The target is a nitroreductase domain-containing protein from Bacteroidales.

Target sequence: MTAIDTYFATRATVRAYTDKEIDRNLLINLIELASHAPTTGNMQLYSVIVSSTRQEREAISPAHFNQPQVTSGAGVVLTFCVDINRFCKWCSINDAEAGFDNMQALMYGVLDCSMFAQQFNTLAEMHGLGCCYLGTTLFNAPLISEVLCLPDRVIPLITLTVGYPAASTVISDRLPVKGIIHDGLYHDYSGDDIRELYAEKEALPENIGFVRENGKNTLAQVYAEVRYPRGMNEEFSAVLNNYLDKVLFKADPIKRDE

Starting nanobody, numbered sequentially along the chain: QVQLVESGGGLVQAGDSLRLACAASGITSGIVYMGWFRQAPGKEREYIARIIWTLGITYYADSVKGRYTISRDNAKNTAYLQMNSLKPEDTANYYCAAEIFRIRGGGEEFYDYWGQGTQVTVSS

Structure prediction before any mutation:
Amino acid sequence: MTAIDTYFATRATVRAYTDKEIDRNLLINLIELASHAPTTGNMQLYSVIVSSTRQEREAISPAHFNQPQVTSGAGVVLTFCVDINRFCKWCSINDAEAGFDNMQALMYGVLDCSMFAQQFNTLAEMHGLGCCYLGTTLFNAPLISEVLCLPDRVIPLITLTVGYPAASTVISDRLPVKGIIHDGLYHDYSGDDIRELYAEKEALPENIGFVRENGKNTLAQVYAEVRYPRGMNEEFSAVLNNYLDKVLFKADPIKRDE
Amino acid sequence: QVQLVESGGGLVQAGDSLRLACAASGITSGIVYMGWFRQAPGKEREYIARIIWTLGITYYADSVKGRYTISRDNAKNTAYLQMNSLKPEDTANYYCAAEIFRIRGGGEEFYDYWGQGTQVTVSS
């Protein structure tokens, strides 16, 4: 097994950081290297906002429900944004009308931004940094936009905390790989297939504990009823949809002189 | 250790106003929602109002729209329910509820907590 294979097999999320500051030149170099990730038509529909001072990190913390890694040690918070604004401005000053105010353009930006962020995550970890993706960015996109002074056509998508590790980590479980590979066509799962595929995850003592502490009968009920309940998904989807209408789908036209 | 404590209930006359408060303590992360429910004797618990904590967006049940206003004080972790033009039909035990964010097993979890309730009685 190669050193590369070992890294990918053993990497884990780090949520606590020391007081050691990340060298600015290192951070810039890792971002530059990450930008070599593939993008839609080489458009690079992303930007990254760096919150490094304590004041900057505290300002963004409420939008992430004050998760402790946001202000841990001398870490930094990276907000990876879909950036359609830069591309549209480039078109405008070159006498082209960009048709980038729709779901297709958003998806291009989501793909670009996600591949960029994940490549940065890998590079940072390979240089001795620890990272944590926050699952809260889209819940509070309007607040993040306000705090970071984002213009129309710049949409916060992914937040990553980064710092030198202060705590040991536990490698998360994965489904058996046979459950995600389909040869030739999508091969739908029988009930027996699903039971076999999830059996190890359901048997983990931690997951058994979650089922019991939440008063549920199955781990799937914990996921669907406690962690990602329909009501919350629907309300925050409406919040996000209204925000996207305002800043992208129905945003005011790009001003030519700006 | 999360606790929600309601206050401000009491006996009032029809047409009066009353302001309820719900103070949250023991919060180690963030509030997602705070809201109010009520239950009259022999009736099912009825949703009244809620607020998305970070964004300030408010929602109301049709039965109280225009008469009740929910608000928040972030610094005190406290939600308020301003009840105007009270009717005898508003008589109930009023419960505060909160949905609190936390990380468990590497995932985001949202837990419901309930206060003990505060009685509001509106006489005709």

All structures and binding effects described here are computed predictions rather than measurements.

## Mutant 1: positions 32 and 101

The nanobody receives asparagine in place of Val32 and isoleucine in place of Phe101. Val32, in CDR1, rests against the target's Phe65 and Phe236, while Phe101, in CDR3, meets its Phe65, Gln67 and Thr136. The pair is expected to reduce affinity sharply, and no reliable binding mode emerges. Either swap could weaken the nonpolar contact around Phe65.

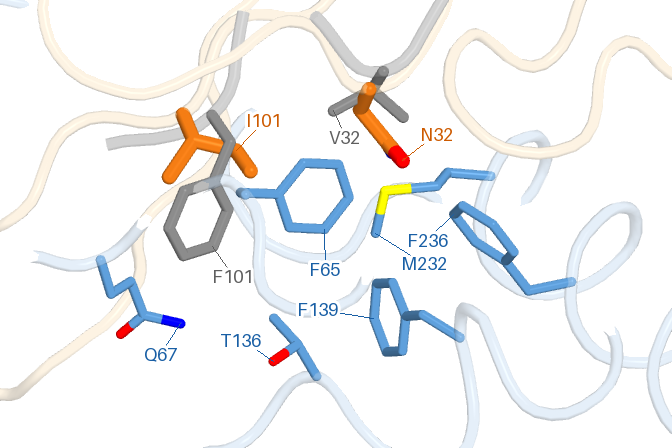
Asn32 and Ile101 near target Phe65, Gln67, Thr136 and Phe236, with old side chains gray, new ones orange and target residues blue. Here and below, any dashes link polar atoms that lie close in one sampled model; only those that persist from model to model count as bonds in the text.

## Mutant 2: position 50

Next comes alanine in place of Arg50, a CDR2 residue salt-bridged to the target's Glu235. A large reduction in affinity is expected. The binder's placement becomes uncertain, probably because a methyl group cannot replace the charge pairing.

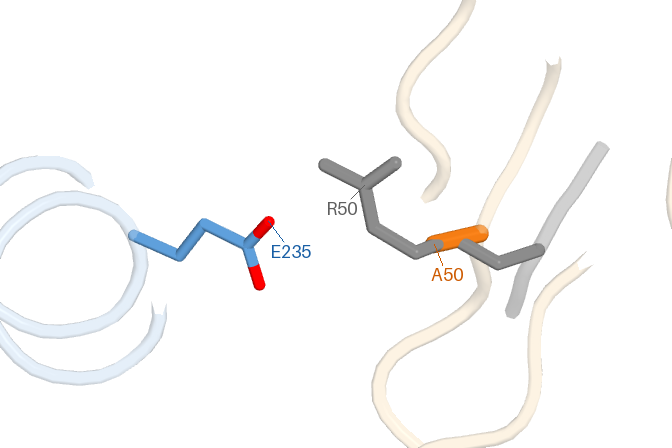
Alanine in place of Arg50, with target Glu235.

## Mutant 3: position 101

Aspartate in place of Phe101 changes only the side chain lying against target Phe65, Gln67 and Thr136. This is expected to reduce affinity greatly. No convincing complex forms, plausibly because a small, charged group loses the ring's contact area and is costly to bury.

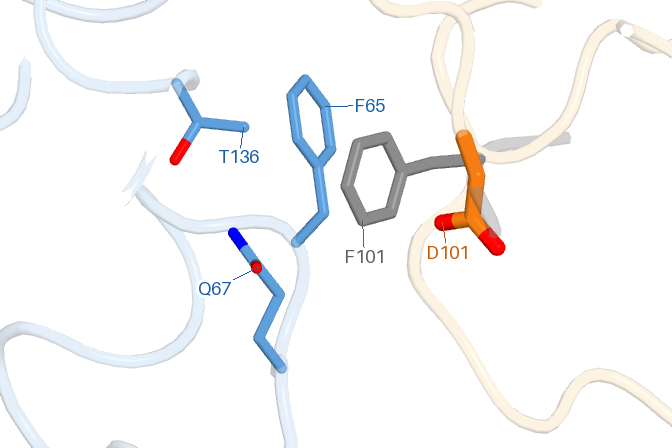
Asp101 laid onto the earlier pose, near target Phe65, Gln67 and Thr136.

## Mutant 4: position 111

This mutant has arginine in place of Tyr111, which hydrogen-bonds to the target's Glu213 and touches its Asn214. The swap is expected to enhance affinity and is carried forward in the best design so far. Arg111 makes no lasting contact with the target, so the contacts do not explain the gain.

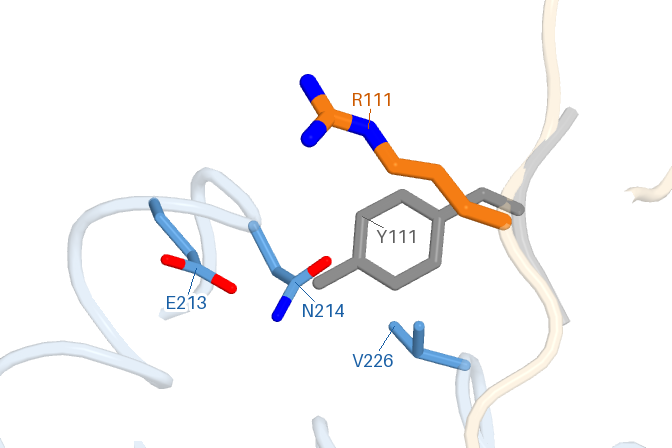
Arginine in place of Tyr111, near target Glu213, Asn214 and Val226.

## Mutant 5: positions 32, 54, 105 and 110

The swaps are arginine in place of Val32, tyrosine in place of Thr54, serine in place of Gly105 and leucine in place of Phe110. On the target, Val32 contacts Phe65 and Phe236, and Thr54 touches Phe65 and hydrogen-bonds to Asn140. Gly105 grazes Glu206 and Phe210, and Phe110 lies against Phe139 and Met232.

Together they are expected to reduce affinity severely, leaving no dependable pose. Charge or bulk near Phe65 may be responsible, though no swap is isolated here.

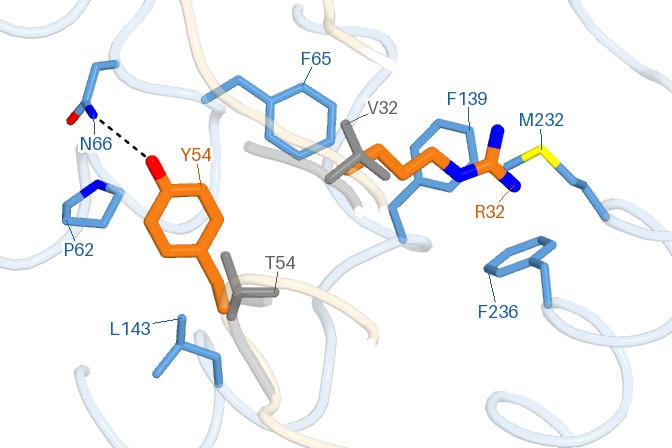
Arg32 and Tyr54 near target Phe65, Phe139, Leu143 and Phe236.

## Mutant 6: positions 106 and 110

Alanine in place of Gly106 accompanies tyrosine in place of Phe110. The glycine's backbone hydrogen-bonds to target Arg15, and the phenylalanine meets target Phe139 and Met232. Affinity is expected to be reduced. Tyr110 keeps those neighbors and adds Arg227, while Ala106 has no persistent contact. The lost bond or the added hydroxyl could account for the decline.

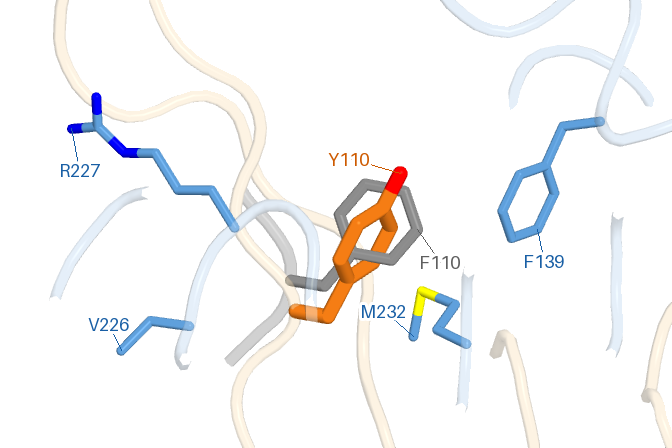
Tyrosine in place of Phe110, near target Phe139, Arg227 and Met232.

## Mutant 7: position 110

Leucine in place of Phe110 now appears alone, at the contact with target Phe139 and Met232. Affinity is expected to stay about the same, and the swap is not kept. Leu110 retains Met232 but loses Phe139, while the binder's Leu55 gains contact with target Val239. A smaller hydrophobic group seems sufficient, suggesting that this swap alone did not cause mutant 5's drop.

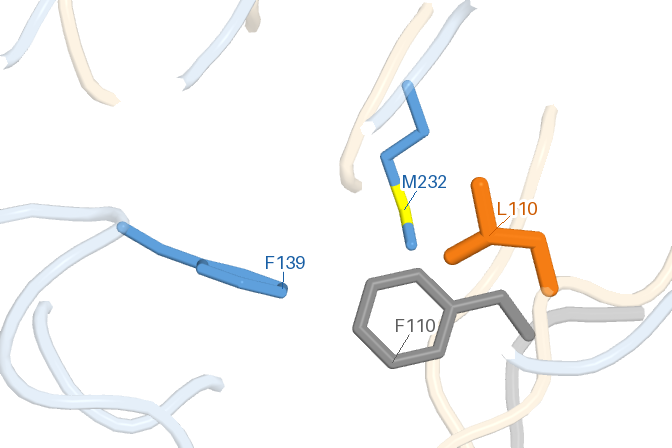
Leucine in place of Phe110, with target Phe139 and Met232.

## Mutant 8: positions 30 and 105

Here the binder has glutamate in place of Gly30 and tryptophan in place of Gly105. Gly30 forms a backbone-to-backbone hydrogen bond with target Phe65, and Gly105 skims target Glu206 and Phe210. A steep reduction in affinity is expected, with no trustworthy pose. Either new side chain might crowd the interface or restrict a loop shape that glycine allows.

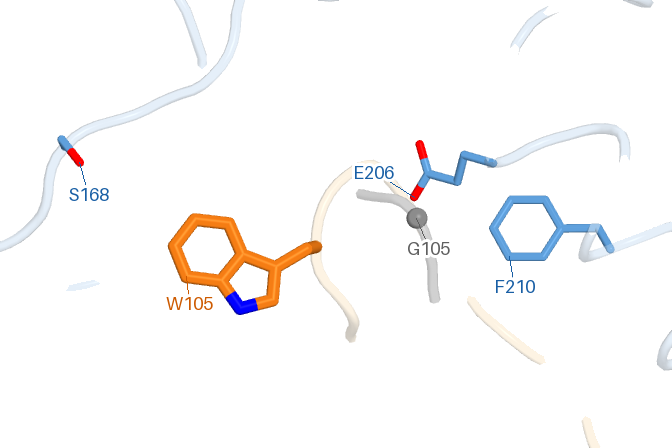
Trp105 laid onto the earlier pose, near target Glu206 and Phe210.

## Mutant 9: positions 31 and 33

CDR1 takes tyrosine in place of Ile31 and serine in place of Tyr33. Ile31 only brushes the target's Phe65, whereas Tyr33 covers its Met232, Glu235 and Phe236 and hydrogen-bonds to Glu235. The combination is expected to reduce affinity greatly, and the complex is poorly defined. Losing Tyr33's broad contact is a plausible cause, but bulk at 31 may contribute.

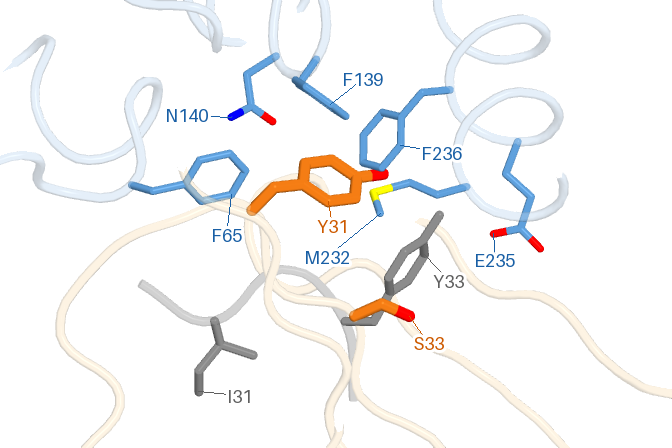
Tyr31 and Ser33 laid onto the earlier pose, near target Phe65, Met232, Glu235 and Phe236.

## Mutant 10: positions 29 and 33

Serine in place of Tyr33 returns, with asparagine in place of Ser29. Tyr33 lies along the target's Met232, Glu235 and Phe236, while Ser29 lightly touches its Phe65 and Asn66. These swaps are expected to reduce affinity. Asn29 keeps the light contacts, but Ser33 has no stable partner, and the binder's Tyr59 loses touch with Glu235. Serine is probably too short to reach this helix.

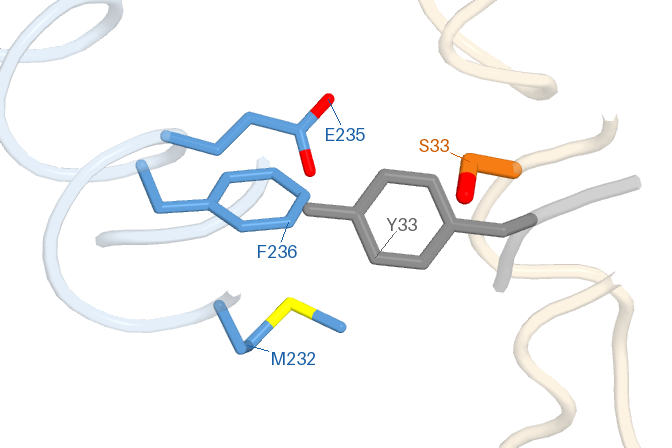
Serine in place of Tyr33, with target Met232, Glu235 and Phe236.

## Mutant 11: positions 31 and 50

Leucine in place of Ile31, at the fringe of target Phe65, joins tyrosine in place of Arg50, the salt-bridge partner of target Glu235. Affinity is expected to be much reduced. Leu31 remains peripheral, and Tyr50 touches and hydrogen-bonds to Glu235. However, the binder's Tyr33 loses its hold on Glu235, and Gly30 its bond to Phe65. Together with mutant 2, this suggests that position 50 needs a positive charge.

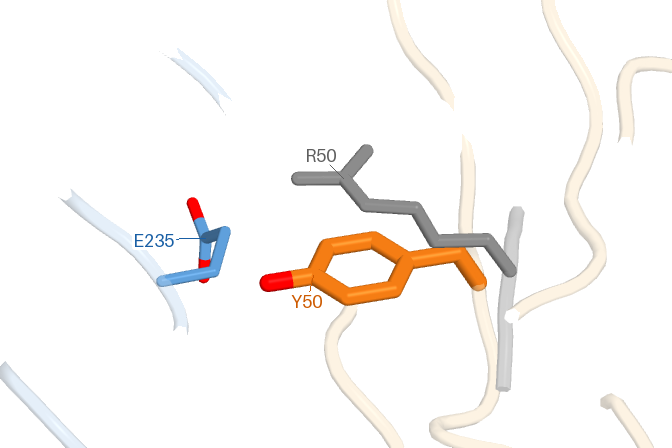
Tyrosine in place of Arg50, with target Glu235.

## Mutant 12: positions 59 and 104

This mutant carries arginine in place of Tyr59 and lysine in place of Arg104. Tyr59 leans on the target's Glu235, while Arg104 lies against its Phe210 and salt-bridges to its Glu213. The expected result is greatly reduced affinity, without a well-defined pose. Lysine keeps the charge but lacks arginine's flat guanidinium group, which may matter, although the swap at 59 could also be responsible.

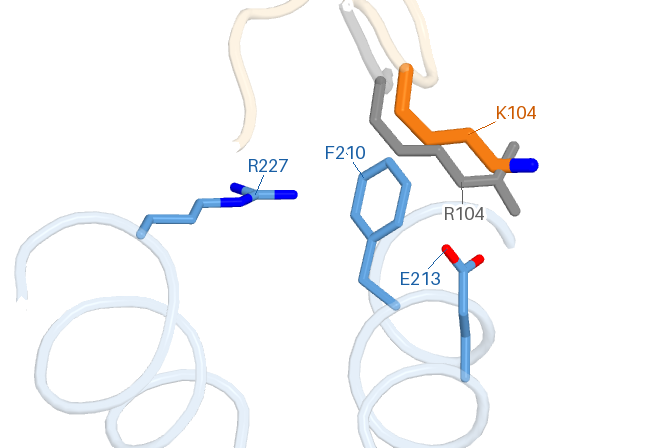
Lysine in place of Arg104, near target Phe210, Glu213 and Arg227.

## Mutant 13: positions 103 and 104

Valine in place of Ile103, which grazes target Gln67, comes with tyrosine in place of Arg104, the partner of target Phe210 and Glu213. They are expected to reduce affinity substantially. Val103 settles against Gln67 and Tyr104 keeps Phe210, but the salt bridge disappears, a likely cost. The binder's Ile57 and Glu108 also stop packing against target Val239 and Gly135, respectively.

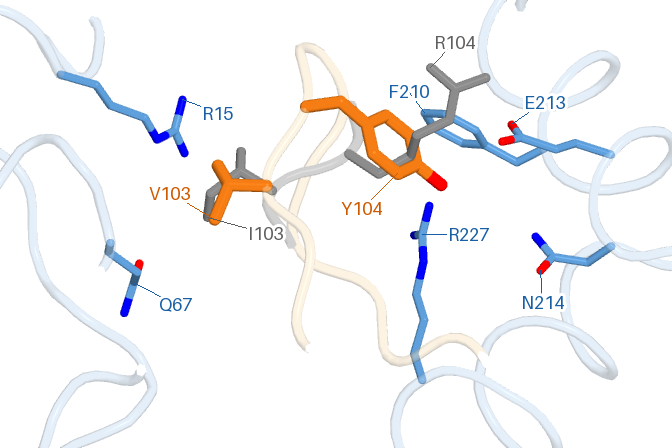
Val103 and Tyr104 near target Gln67, Phe210 and Glu213.

## Mutant 14: position 101

Tyrosine in place of Phe101 adds a hydroxyl to the ring nestled among target Phe65, Gln67 and Thr136. The swap is expected to reduce affinity. The same neighbors remain, so the contacts offer no explanation. As with aspartate, a polar group may be unwelcome here.

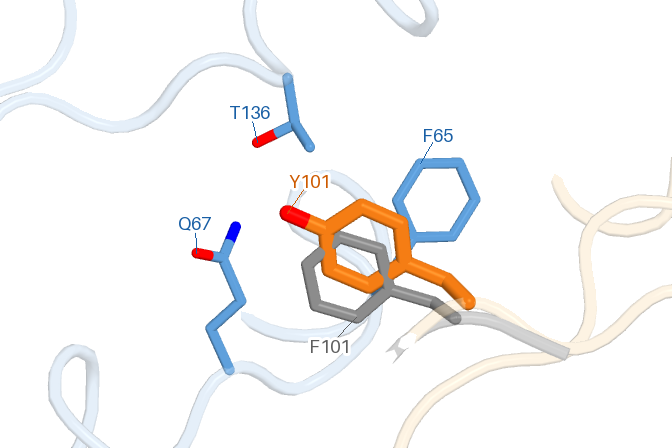
Tyrosine in place of Phe101, with target Phe65, Gln67 and Thr136.

## Mutant 15: positions 106 and 108

CDR3 receives glutamate in place of Gly106 and proline in place of Glu108. Gly106 bonds through its backbone to target Arg15, and Glu108 touches target Gly135 and hydrogen-bonds to its backbone. Enhanced affinity is expected, making this the best design so far.

Glu106 now hydrogen-bonds to target Ser172, and Pro108 rests against target Arg227 and Tyr228. The binder's Val32, Tyr59 and Glu109 gain, respectively, contact with Met232, a hydrogen bond to Glu235 and contact with Val226. Proline may steady a rearranged loop, though the swaps share the credit. The Arg15 bond appears replaceable.

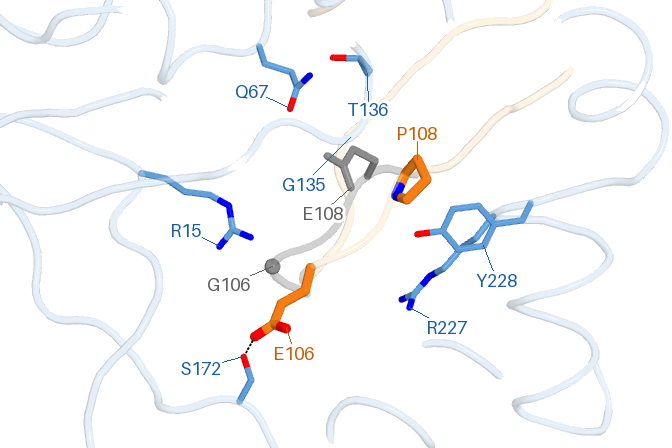
Glu106 and Pro108 near target Arg15, Gly135, Ser172, Arg227 and Tyr228.

## Mutant 16: positions 102, 103, 109 and 112

The swaps are leucine in place of Arg102, leucine in place of Ile103, tyrosine in place of Glu109 and threonine in place of Asp112. In the best design so far, Arg102 and Asp112 make no consistent target contact, and Ile103 sits against target Gln67. Glu109 touches target Val226 and lies near the like-charged Glu213. The set is expected to enhance affinity and is kept.

Tyr109 meets the target's Phe210 and Arg227 and hydrogen-bonds to its Glu213 and Asn214. Leu103 shifts to target Pro68, while Leu102 and Thr112 stay unengaged. The backbone of binder residues 106 to 108 gains hydrogen bonds to Arg227, although Val32 loses Met232. Trading charge repulsion for hydrogen bonding probably helps, but no swap is tested alone.

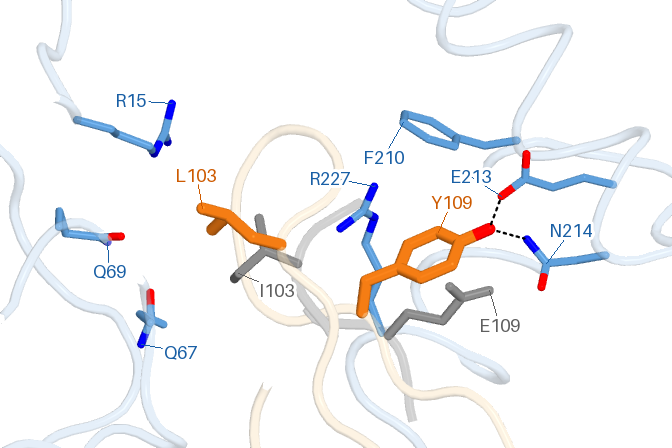
Leu103 and Tyr109 near target Gln67, Phe210, Glu213, Asn214 and Arg227.

## What the predictions favor

Mutant 16, which includes the swaps from mutants 4 and 15, is the best design overall. It has a confidently modelled interface and is expected to enhance affinity greatly over the start.

Final sequence: QVQLVESGGGLVQAGDSLRLACAASGITSGIVYMGWFRQAPGKEREYIARIIWTLGITYYADSVKGRYTISRDNAKNTAYLQMNSLKPEDTANYYCAAEIFLLRGEGPYFRTYWGQGTQVTVSS

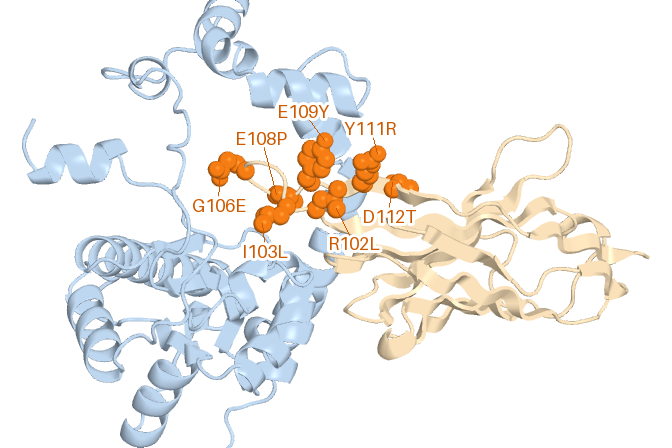
The final complex, with the target pale blue, the binder pale orange and the changed side chains as orange spheres.

The predictions favor nonpolar cover for the target's Phe65 and Phe236, supplied by the binder's Val32, Ile52 and Phe101. Position 101 does best with phenylalanine, whereas 110, beside target Met232, also accepts leucine. The target's Glu235 and Glu213 favor the binder's Arg50 and Arg104, each supported by a hydrogen-bonding tyrosine, at 33 and 109.

CDR3 offers the most room for predicted gains. The favored loop combines Glu106, Pro108, Tyr109 and Arg111 with backbone bonds to target Arg227. The predictions argue against polar groups at 101, shrinking Tyr33 or removing either salt bridge. More tentatively, since these swaps come only in combinations, they discourage polar residues at 32, replacing Gly30 or Gly105, and placing an acid beside the target's Glu213.